# Substitutions in a minibinder against Bifidobacterium alpha-galactosidase

The starting design was a 70-residue minibinder that laid its fourth strand along a strand of Bifidobacterium alpha-galactosidase and rested its first helix beside it. All structures and binding effects described here were predicted by computation, not measured in a laboratory.

Target sequence: MIRVDGYAQEEMDDETAVFTLTAGILGRLYLSGFINRMGERRLTLVRDAVALHRRVLDEQGHLMPWWPDDLPDFNGPWLAYGLRHNHAIAEAVYPDVAALMDGNEHVEYLAVWRRGGVDSMYLQLGHGAHVRQVFPDPGQPGHAPGARPWTVEHVDPDTVRLTVSDSERPSARIFAVSYDVR

Starting binder sequence: GRRRRRRRLREAIEILADILDPRRDFTVEVFELDVDDDSGKYTIYMQYDYRVYVIYVYIDGDDVHAHIFL

Computed backbone of the complex, before any changes:
């Protein structure tokens, strides 16, 4: 359950709101709260989450769950969960998807949560990955000013390092992942 | 009263439509509304882009609480 009230009993800060919304965007997004008490900034962030969720739903038939950690620890300080294309299955089952994938516009998604521990996570994404944060959108810094963008670094051709912007609190972000088309 | 609750309900529908279609890409339409004015509980059926959303709303005074499954 994701609470969206900006003023019920205690105002939810931007990091908590983003953390909560991120839990639903790549899956089932459930909103619950006093909808008439949200300030404009919080409402704008909720609209961003719904818009991204809708984009994911529009592509859901072509995306499969993906755990970039080979052995995920749901009780651990870091969790990553993504949605990616499986080109071999897509071509065999959905021929129209294969035609769309030839167009090179497909974006895969990765949600990452940190509750504690070290401030960086390494992800093996393979050669040619382009990774950018999409929620909160760094191009719209006023939508969640209390949730600054994470740092994305390519530490070798196959590996990306994500570093949180505030190690003193739990946080989460969603990234778009795309690959060079040949 | 009933008039005040119906005004709150109309305001809630506008907020919900804004949340569901922030870019105004499609028309958001309420096609069914189940009303229980005695309890202040309403069920709103909204359509957007061939998707049907069932929204449960509870209105108590000035408070409008909603549950949306997306």
């Amino acid at each position: 359950m994701i609470r969206v009230d900006g003023y019920a009993q205690e105002e939810m800060d931007d990091e908590t709101a983003v953390f909560t919304l991120t839990a639903g965007i790549l899956g089932r997004l459930y909103l619950s709260g006093f909808i008439n008490r949200m300030g404009e900034r919080r409402l704008t962030l909720v609209r961003d989450a719904v818009a991204l969720h809708r984009r994911v739903l529009d592509e859901q038939g072509h995306l499969m769950p993906w755990w970039p950690d080979d052995l995920p620890d749901f009780n651990g300080p870091w969790l990553a969960y993504g949605l990616r294309h499986n080109h071999a299955i897509a071509e065999a089952v959905y021929p129209d998807v294969a035609a769309l994938m030839d167009g090179n516009e497909h974006v895969e998604y990765l949600a990452v949560w940190r509750r504690g521990g070290v401030d960086s996570m390494y992800l093996q994404l393979g050669h040619g990955a382009h990774v950018r944060q999409v929620f909160p959108d760094p191009g719209q810094p006023g939508h969640a000013p209390g949730a600054r963008p994470w740092t994305v670094e390519h530490v070798d051709p196959d590996t990306v390092r994500l570093t949180v912007s505030d190690s003193e609190r739990p946080s989460a972000r969603i990234f778009a992942v795309s690959y060079d088309v040949r | 009263g009933r008039r005040r609750r119906r005004r709150r309900l109309r305001e809630a529908i506008e907020i919900l439509a804004d949340i569901l279609d922030p870019r105004r890409d499609f028309t958001v339409e309420v096609f069914e509304l189940d009303v229980d004015d005695d309890s202040g509980k309403y069920t709103i059926y909204m359509q957007y882009d061939y998707r049907v959303y069932v929204i449960y709303v509870y209105i108590d005074g000035d408070d409008v609480h909603a549950h949306i499954f997306l």

Binder residues V64, A66, I68 and L70 made backbone hydrogen bonds with target I35, G33, L31 and L29, respectively. On the binder's helix, I15 and L16 covered target I35, and I19 lay against target L43. Binder D18 and D63 formed salt bridges with target R47 and R37. Each round modified the running best and was compared with it.

## Round 1: Y48F/L70K

Binder Y48, on the second strand, lay against target R54. L70, the binder's last residue, touched target L29, L31 and V50 and hydrogen-bonded through the backbone to L29 and H53. With Y48F/L70K, recognition of the target was predicted to deteriorate sharply, and the starting design was kept.

The variant could not be placed on the target with confidence, so its contacts were unknown. A charged lysine probably suited the hydrophobic patch around L70 poorly, although losing the tyrosine hydroxyl may also have mattered.

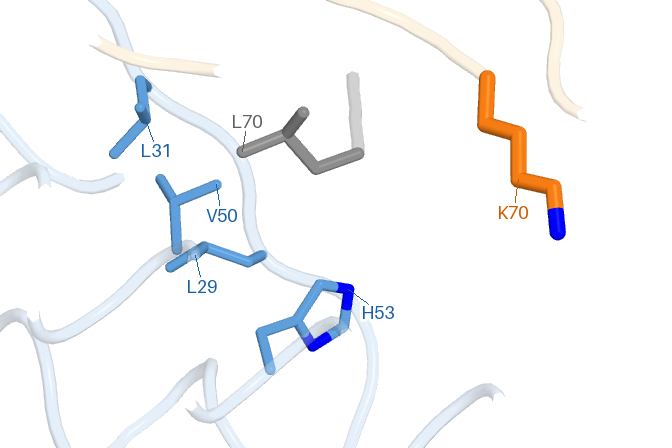
L70K with target L29, L31, V50 and H53, the variant laid onto the earlier pose, showing the old side chain in gray, the new one in orange and target residues in blue. These views use one predicted model apiece and draw its polar contacts as dashes; some don't hold up in repeat predictions, and the text doesn't count them.

## Round 2: D25K/V64Y

Binder D25 sat in a loop with no lasting target contact, while V64, on the fourth strand, touched target I35 and N36 and bonded to both through the backbone. Once D25K/V64Y was made, the binder was expected to grip more loosely than the running best, and the pair was dropped.

Y64 kept the valine's contacts and K25 made no stable ones, leaving the decline unexplained. A small, beta-branched residue may have fitted position 64 better, but the charge reversal at 25 could not be excluded.

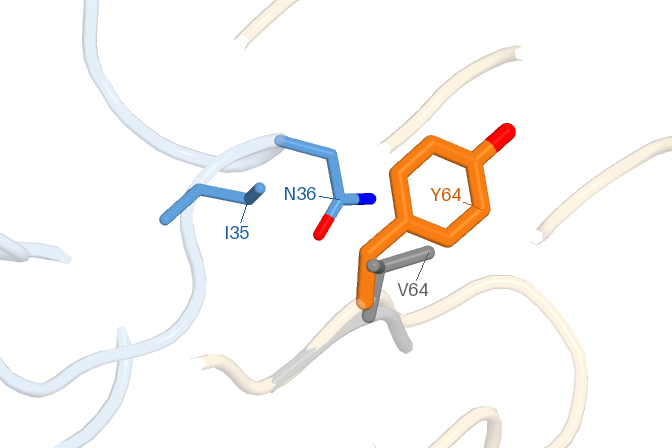
Binder substitution V64Y with target I35 and N36.

## Round 3: F69E

Binder F69, near the end of the fourth strand, rested on target Y30. The F69E variant had higher predicted affinity and became the running best.

E69 still lay against Y30, but now also hydrogen-bonded to it and formed a salt bridge with target R28. These polar partners, which a phenyl ring could not satisfy in the same way, likely explained the gain. It came despite binder R51 leaving target L57 and the loss of hydrogen bonds from binder H67 to target Y30 and from binder L70 to target H53.

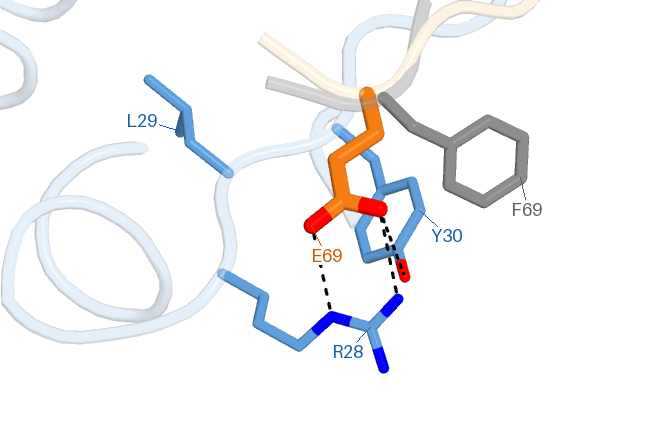
Binder substitution F69E with target R28, L29 and Y30.

## Round 4: I15T/I68V

Binder I15, in the helix, contacted target I35 and N36, and I68 was paired with target L31 through both backbone and side chain. Following I15T/I68V, the binder was predicted to bind more weakly, so neither substitution was carried forward.

V68 preserved the contacts with L31, whereas T15 only grazed I35. Binder I19 lost target V46 and V50, and binder D49 lost a salt bridge with target R54, though binder L20 and P22 picked up contacts. The smaller, more polar threonine was the likelier cause, since it left I35 less well covered, but it was not tested alone.

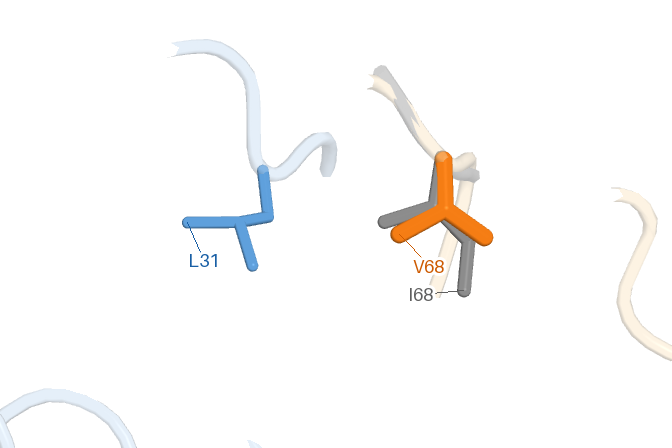
Binder substitution I68V with target L31.

## Round 5: L70I

In the running best, binder L70 bonded to the backbone of target L29 and nestled against L29, L31 and V50. Recognition of the target was computed to deteriorate with L70I, and the leucine stayed.

I70 retained all these contacts and also touched target H53, so no lost contact accounted for the result. Isoleucine branches closer to the backbone than leucine, which suggested that this patch was sensitive to shape as well as hydrophobicity.

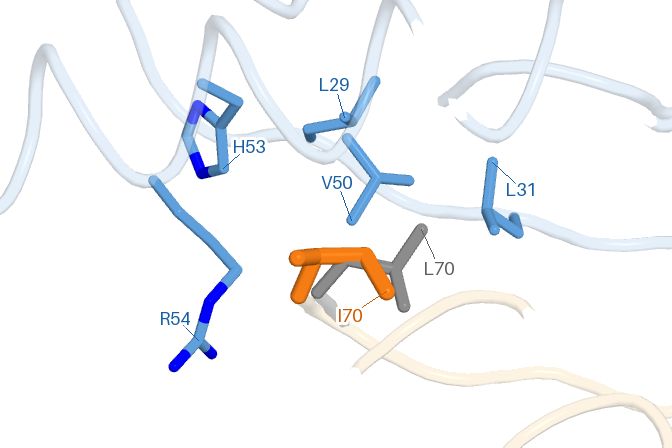
Binder substitution L70I with target L29, L31, V50, H53 and R54.

## Round 6: I68Y/E69M

Binder I68 lay on target L31, and its neighbor E69 held the salt bridge to target R28 and the hydrogen bond to Y30. With I68Y/E69M in place, the modelled grip was looser than that of the running best, which was retained.

Y68 stayed on L31 and reached target Y7 with a hydrogen bond. M69 touched R28 and Y30 but made neither polar interaction. Losing the carboxylate was a plausible cause, consistent with round 3, although the bulkier residue at 68 may have contributed.

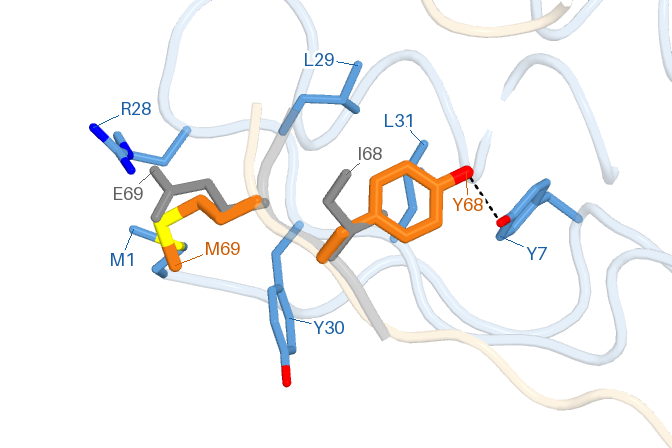
Binder substitutions I68Y/E69M with target M1, Y7, R28, L29, Y30 and L31.

## Round 7: D62E

Binder D62, in the loop before the fourth strand, made a backbone hydrogen bond with target N36. The predicted affinity of the D62E variant roughly matched the running best, and the substitution was not adopted.

E62 made the same bond. Lengthening the side chain preserved its charge and found no new partner, which probably explained the lack of effect.

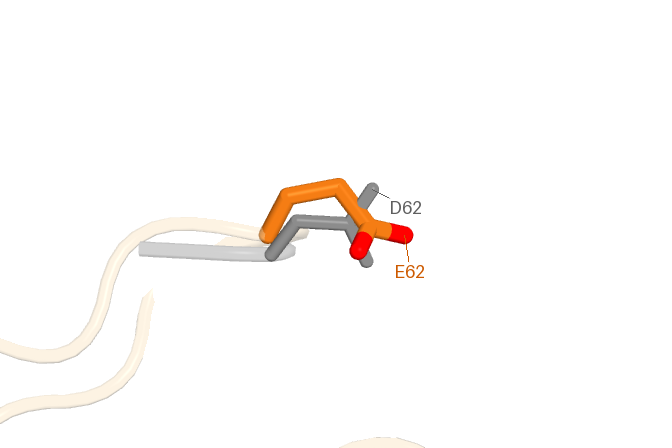
Binder substitution D62E, with no target residue near enough to be drawn.

## Round 8: D18R/R24E

Binder D18, in the helix, formed a salt bridge with target R47, while R24, in the following loop, had no persistent target contact. Following D18R/R24E, the binder was predicted to bind more strongly, and this variant became the running best.

E24 took over the salt bridge to R47. R18 bridged to target E40, lay against L43 and made a backbone hydrogen bond with R47, despite bringing a like charge near it. Binder L20 and P22 gained backbone hydrogen bonds with target R54 and R47, and P22 touched V50, while binder I19 lost V50 and D49 lost R54. The paired charge reversals seemed to engage R47 more favorably, but this round could not separate their effects.

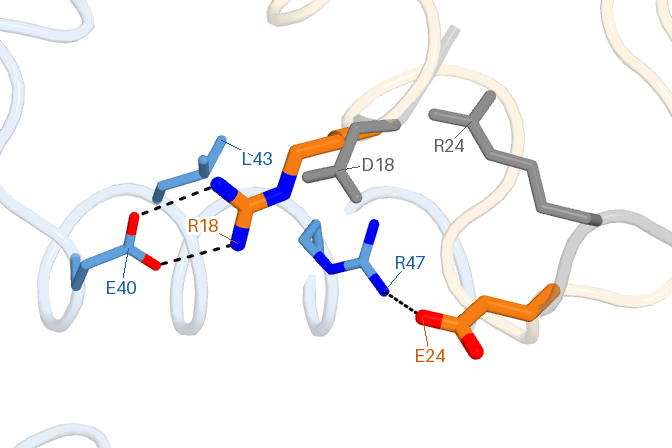
Binder substitutions D18R/R24E with target E40, L43 and R47.

## Round 9: R18A

Binder R18 contacted target E40, L43 and R47. With R18A, recognition of the target was predicted to continue essentially unaltered, and the running best kept its arginine.

A18 retained only the backbone hydrogen bond with R47. The lost salt bridge and packing may have been offset by relief of the repulsion from R47. The arginine thus appeared dispensable, suggesting that the gain in round 8 owed more to R24E or to removing the aspartate.

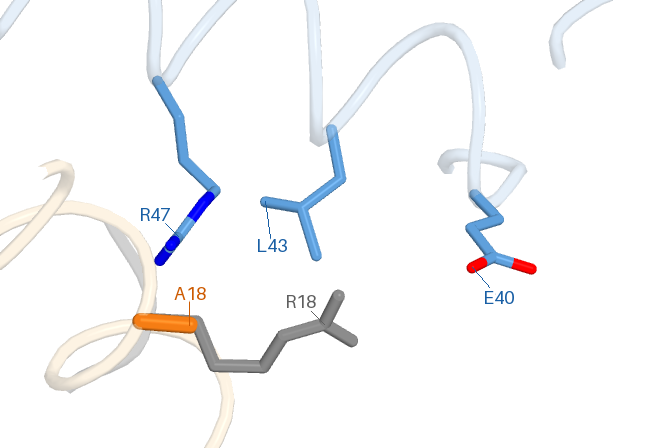
Binder substitution R18A with target E40, L43 and R47.

## Round 10: L20N/V64L

Binder L20, in the helix, had a backbone hydrogen bond with target R54, and V64 sat against target I35 and N36. Once L20N/V64L was made, the binder was expected to grip far more loosely, and the pair was discarded.

N20 hydrogen-bonded to R54 and L64 kept the valine's contacts, but binder P22 lost its backbone bond with target R47 and its packing against V50 and A51. A polar residue at 20 may have unsettled the end of the helix and the adjoining loop. This was also the second setback involving a larger residue at 64, so either substitution could have been responsible.

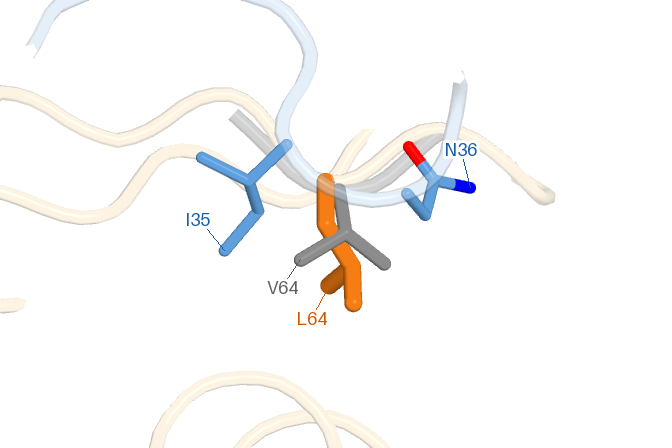
Binder substitution V64L with target I35 and N36.

## Round 11: L16D

Binder L16, in the helix, packed against target I35. The L16D variant showed a large drop in predicted affinity and was not kept.

D16 hardly reached I35. Binder L20 lost its bond with target R54 and P22 no longer packed against R47 and V50, although binder D49 regained its salt bridge with R54. A charge beside hydrophobic I35 was probably costly, and the more distant losses suggested that the leucine also helped seat the helix.

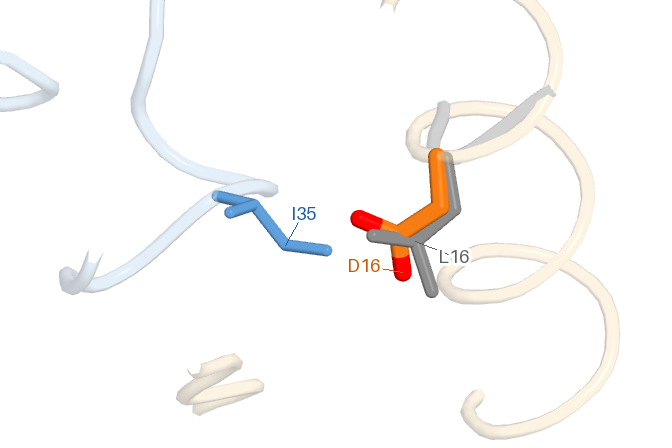
Binder substitution L16D with target I35.

## Round 12: Y48H/I68V

Binder Y48 leaned on target R54, and I68 on target L31. Following Y48H/I68V, predicted binding was stronger, and both substitutions entered the running best.

H48 hydrogen-bonded to R54, and binder R51 now packed against that arginine too. V68 kept the isoleucine's contacts with L31. An uncharged histidine can accept a hydrogen bond from arginine, a plausible source of the gain, though neither substitution was tested alone. Since I68V featured in both this improvement and the decline in round 4, its partner substitution probably set the direction each time.

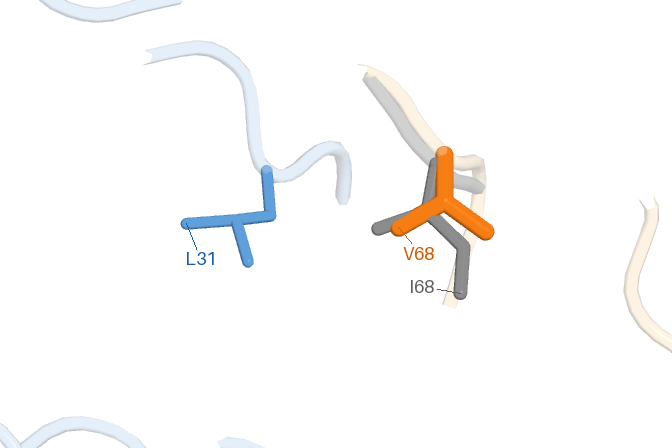
Binder substitution I68V with target L31.

## Round 13: Y50H

Binder Y50, in a loop, only brushed target D58. With Y50H, recognition of the target was computed to stay about the same, so the tyrosine remained.

H50 had no lasting contact with the target. The position lay at the rim of the interface, where there was apparently little to lose.

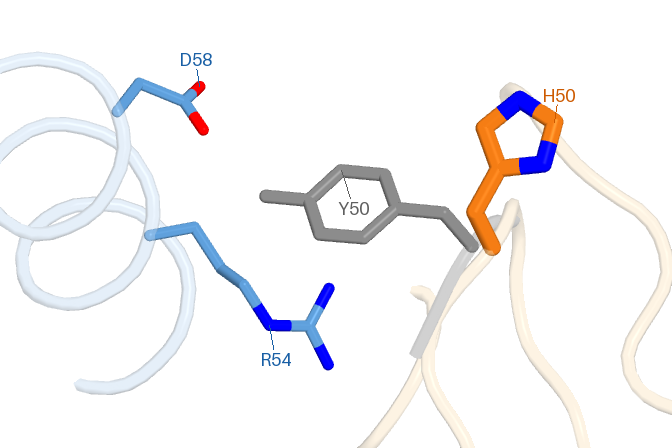
Binder substitution Y50H with target R54 and D58.

## Round 14: L16K/P22F

Binder L16 covered target I35, while P22, in the loop after the helix, lay against target R47, V50 and A51 and made a backbone hydrogen bond with R47. Once L16K/P22F was made, the modelled grip was much looser, and the running best was unchanged.

K16 still touched I35, but F22 lost the proline's contacts and merely skimmed target R54. The salt bridge from binder E24 to R47 and the hydrogen bond from binder H48 to R54 disappeared, while binder D21 bridged to R47 instead. The bulky phenylalanine may have displaced the loop, and a charge at 16 may have been harmful, as in round 11. The two effects could not be separated.

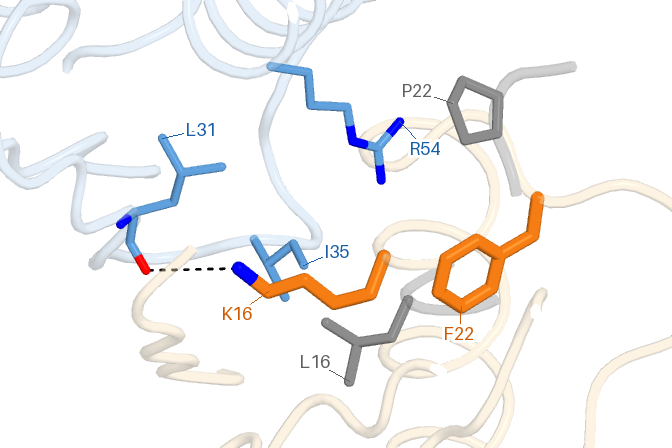
Binder substitutions L16K/P22F with target L31, I35 and R54, the old binder laid onto the new pose.

## Round 15: D62E

Binder D62 still made its backbone hydrogen bond with target N36, and D62E was tried on the updated running best. Predicted affinity was again about level, and the aspartate was retained.

E62 preserved the bond, as in round 7, suggesting that either acidic side chain served here.

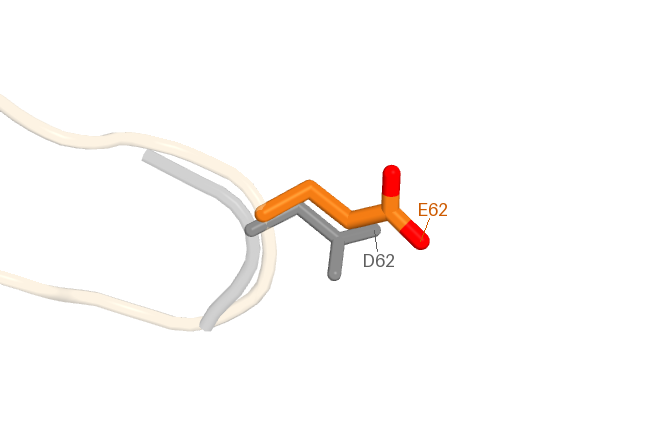
Binder substitution D62E, with no target residue within drawing range.

## The final design

The best design overall came from round 12 and carried D18R/R24E/Y48H/I68V/F69E. It had a confidently modelled interface and was predicted to bind far better than the starting design.

Final binder sequence: GRRRRRRRLREAIEILARILDPREDFTVEVFELDVDDDSGKYTIYMQHDYRVYVIYVYIDGDDVHAHVEL

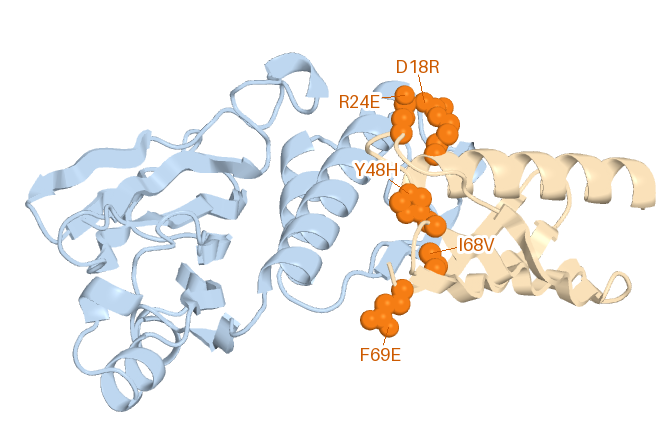
The whole final complex, with the target in pale blue, the binder in pale orange and side chains that differ from the start as orange spheres.

## What the predictions favored

The predictions favored a binder strand paired with target L29 through I35, with hydrophobic side chains on one face: valine at binder 64, alanine at 66, valine or isoleucine at 68 and leucine at 70. Binder I15, L16 and I19 extended that surface over target I35, L43 and V46, and P22 fitted against R47, V50 and A51.

Around this core, the target's arginines were best met by acids or hydrogen-bond acceptors. The clearest case was binder E69 at target R28. Binder E24 at R47 and H48 at R54 each arrived in a favorable pair, while D63 at R37 was present from the start and never varied. Binder positions 18, 50 and 62 tolerated the alanine, histidine and glutamate tried there, respectively.

The predictions argued against a charge at binder 16 and against replacing L70, even with isoleucine. Polar residues at 15 or 20, larger ones at 22 or 64, and tyrosine at 68 with methionine at 69 were also disfavored, though only on evidence from paired substitutions.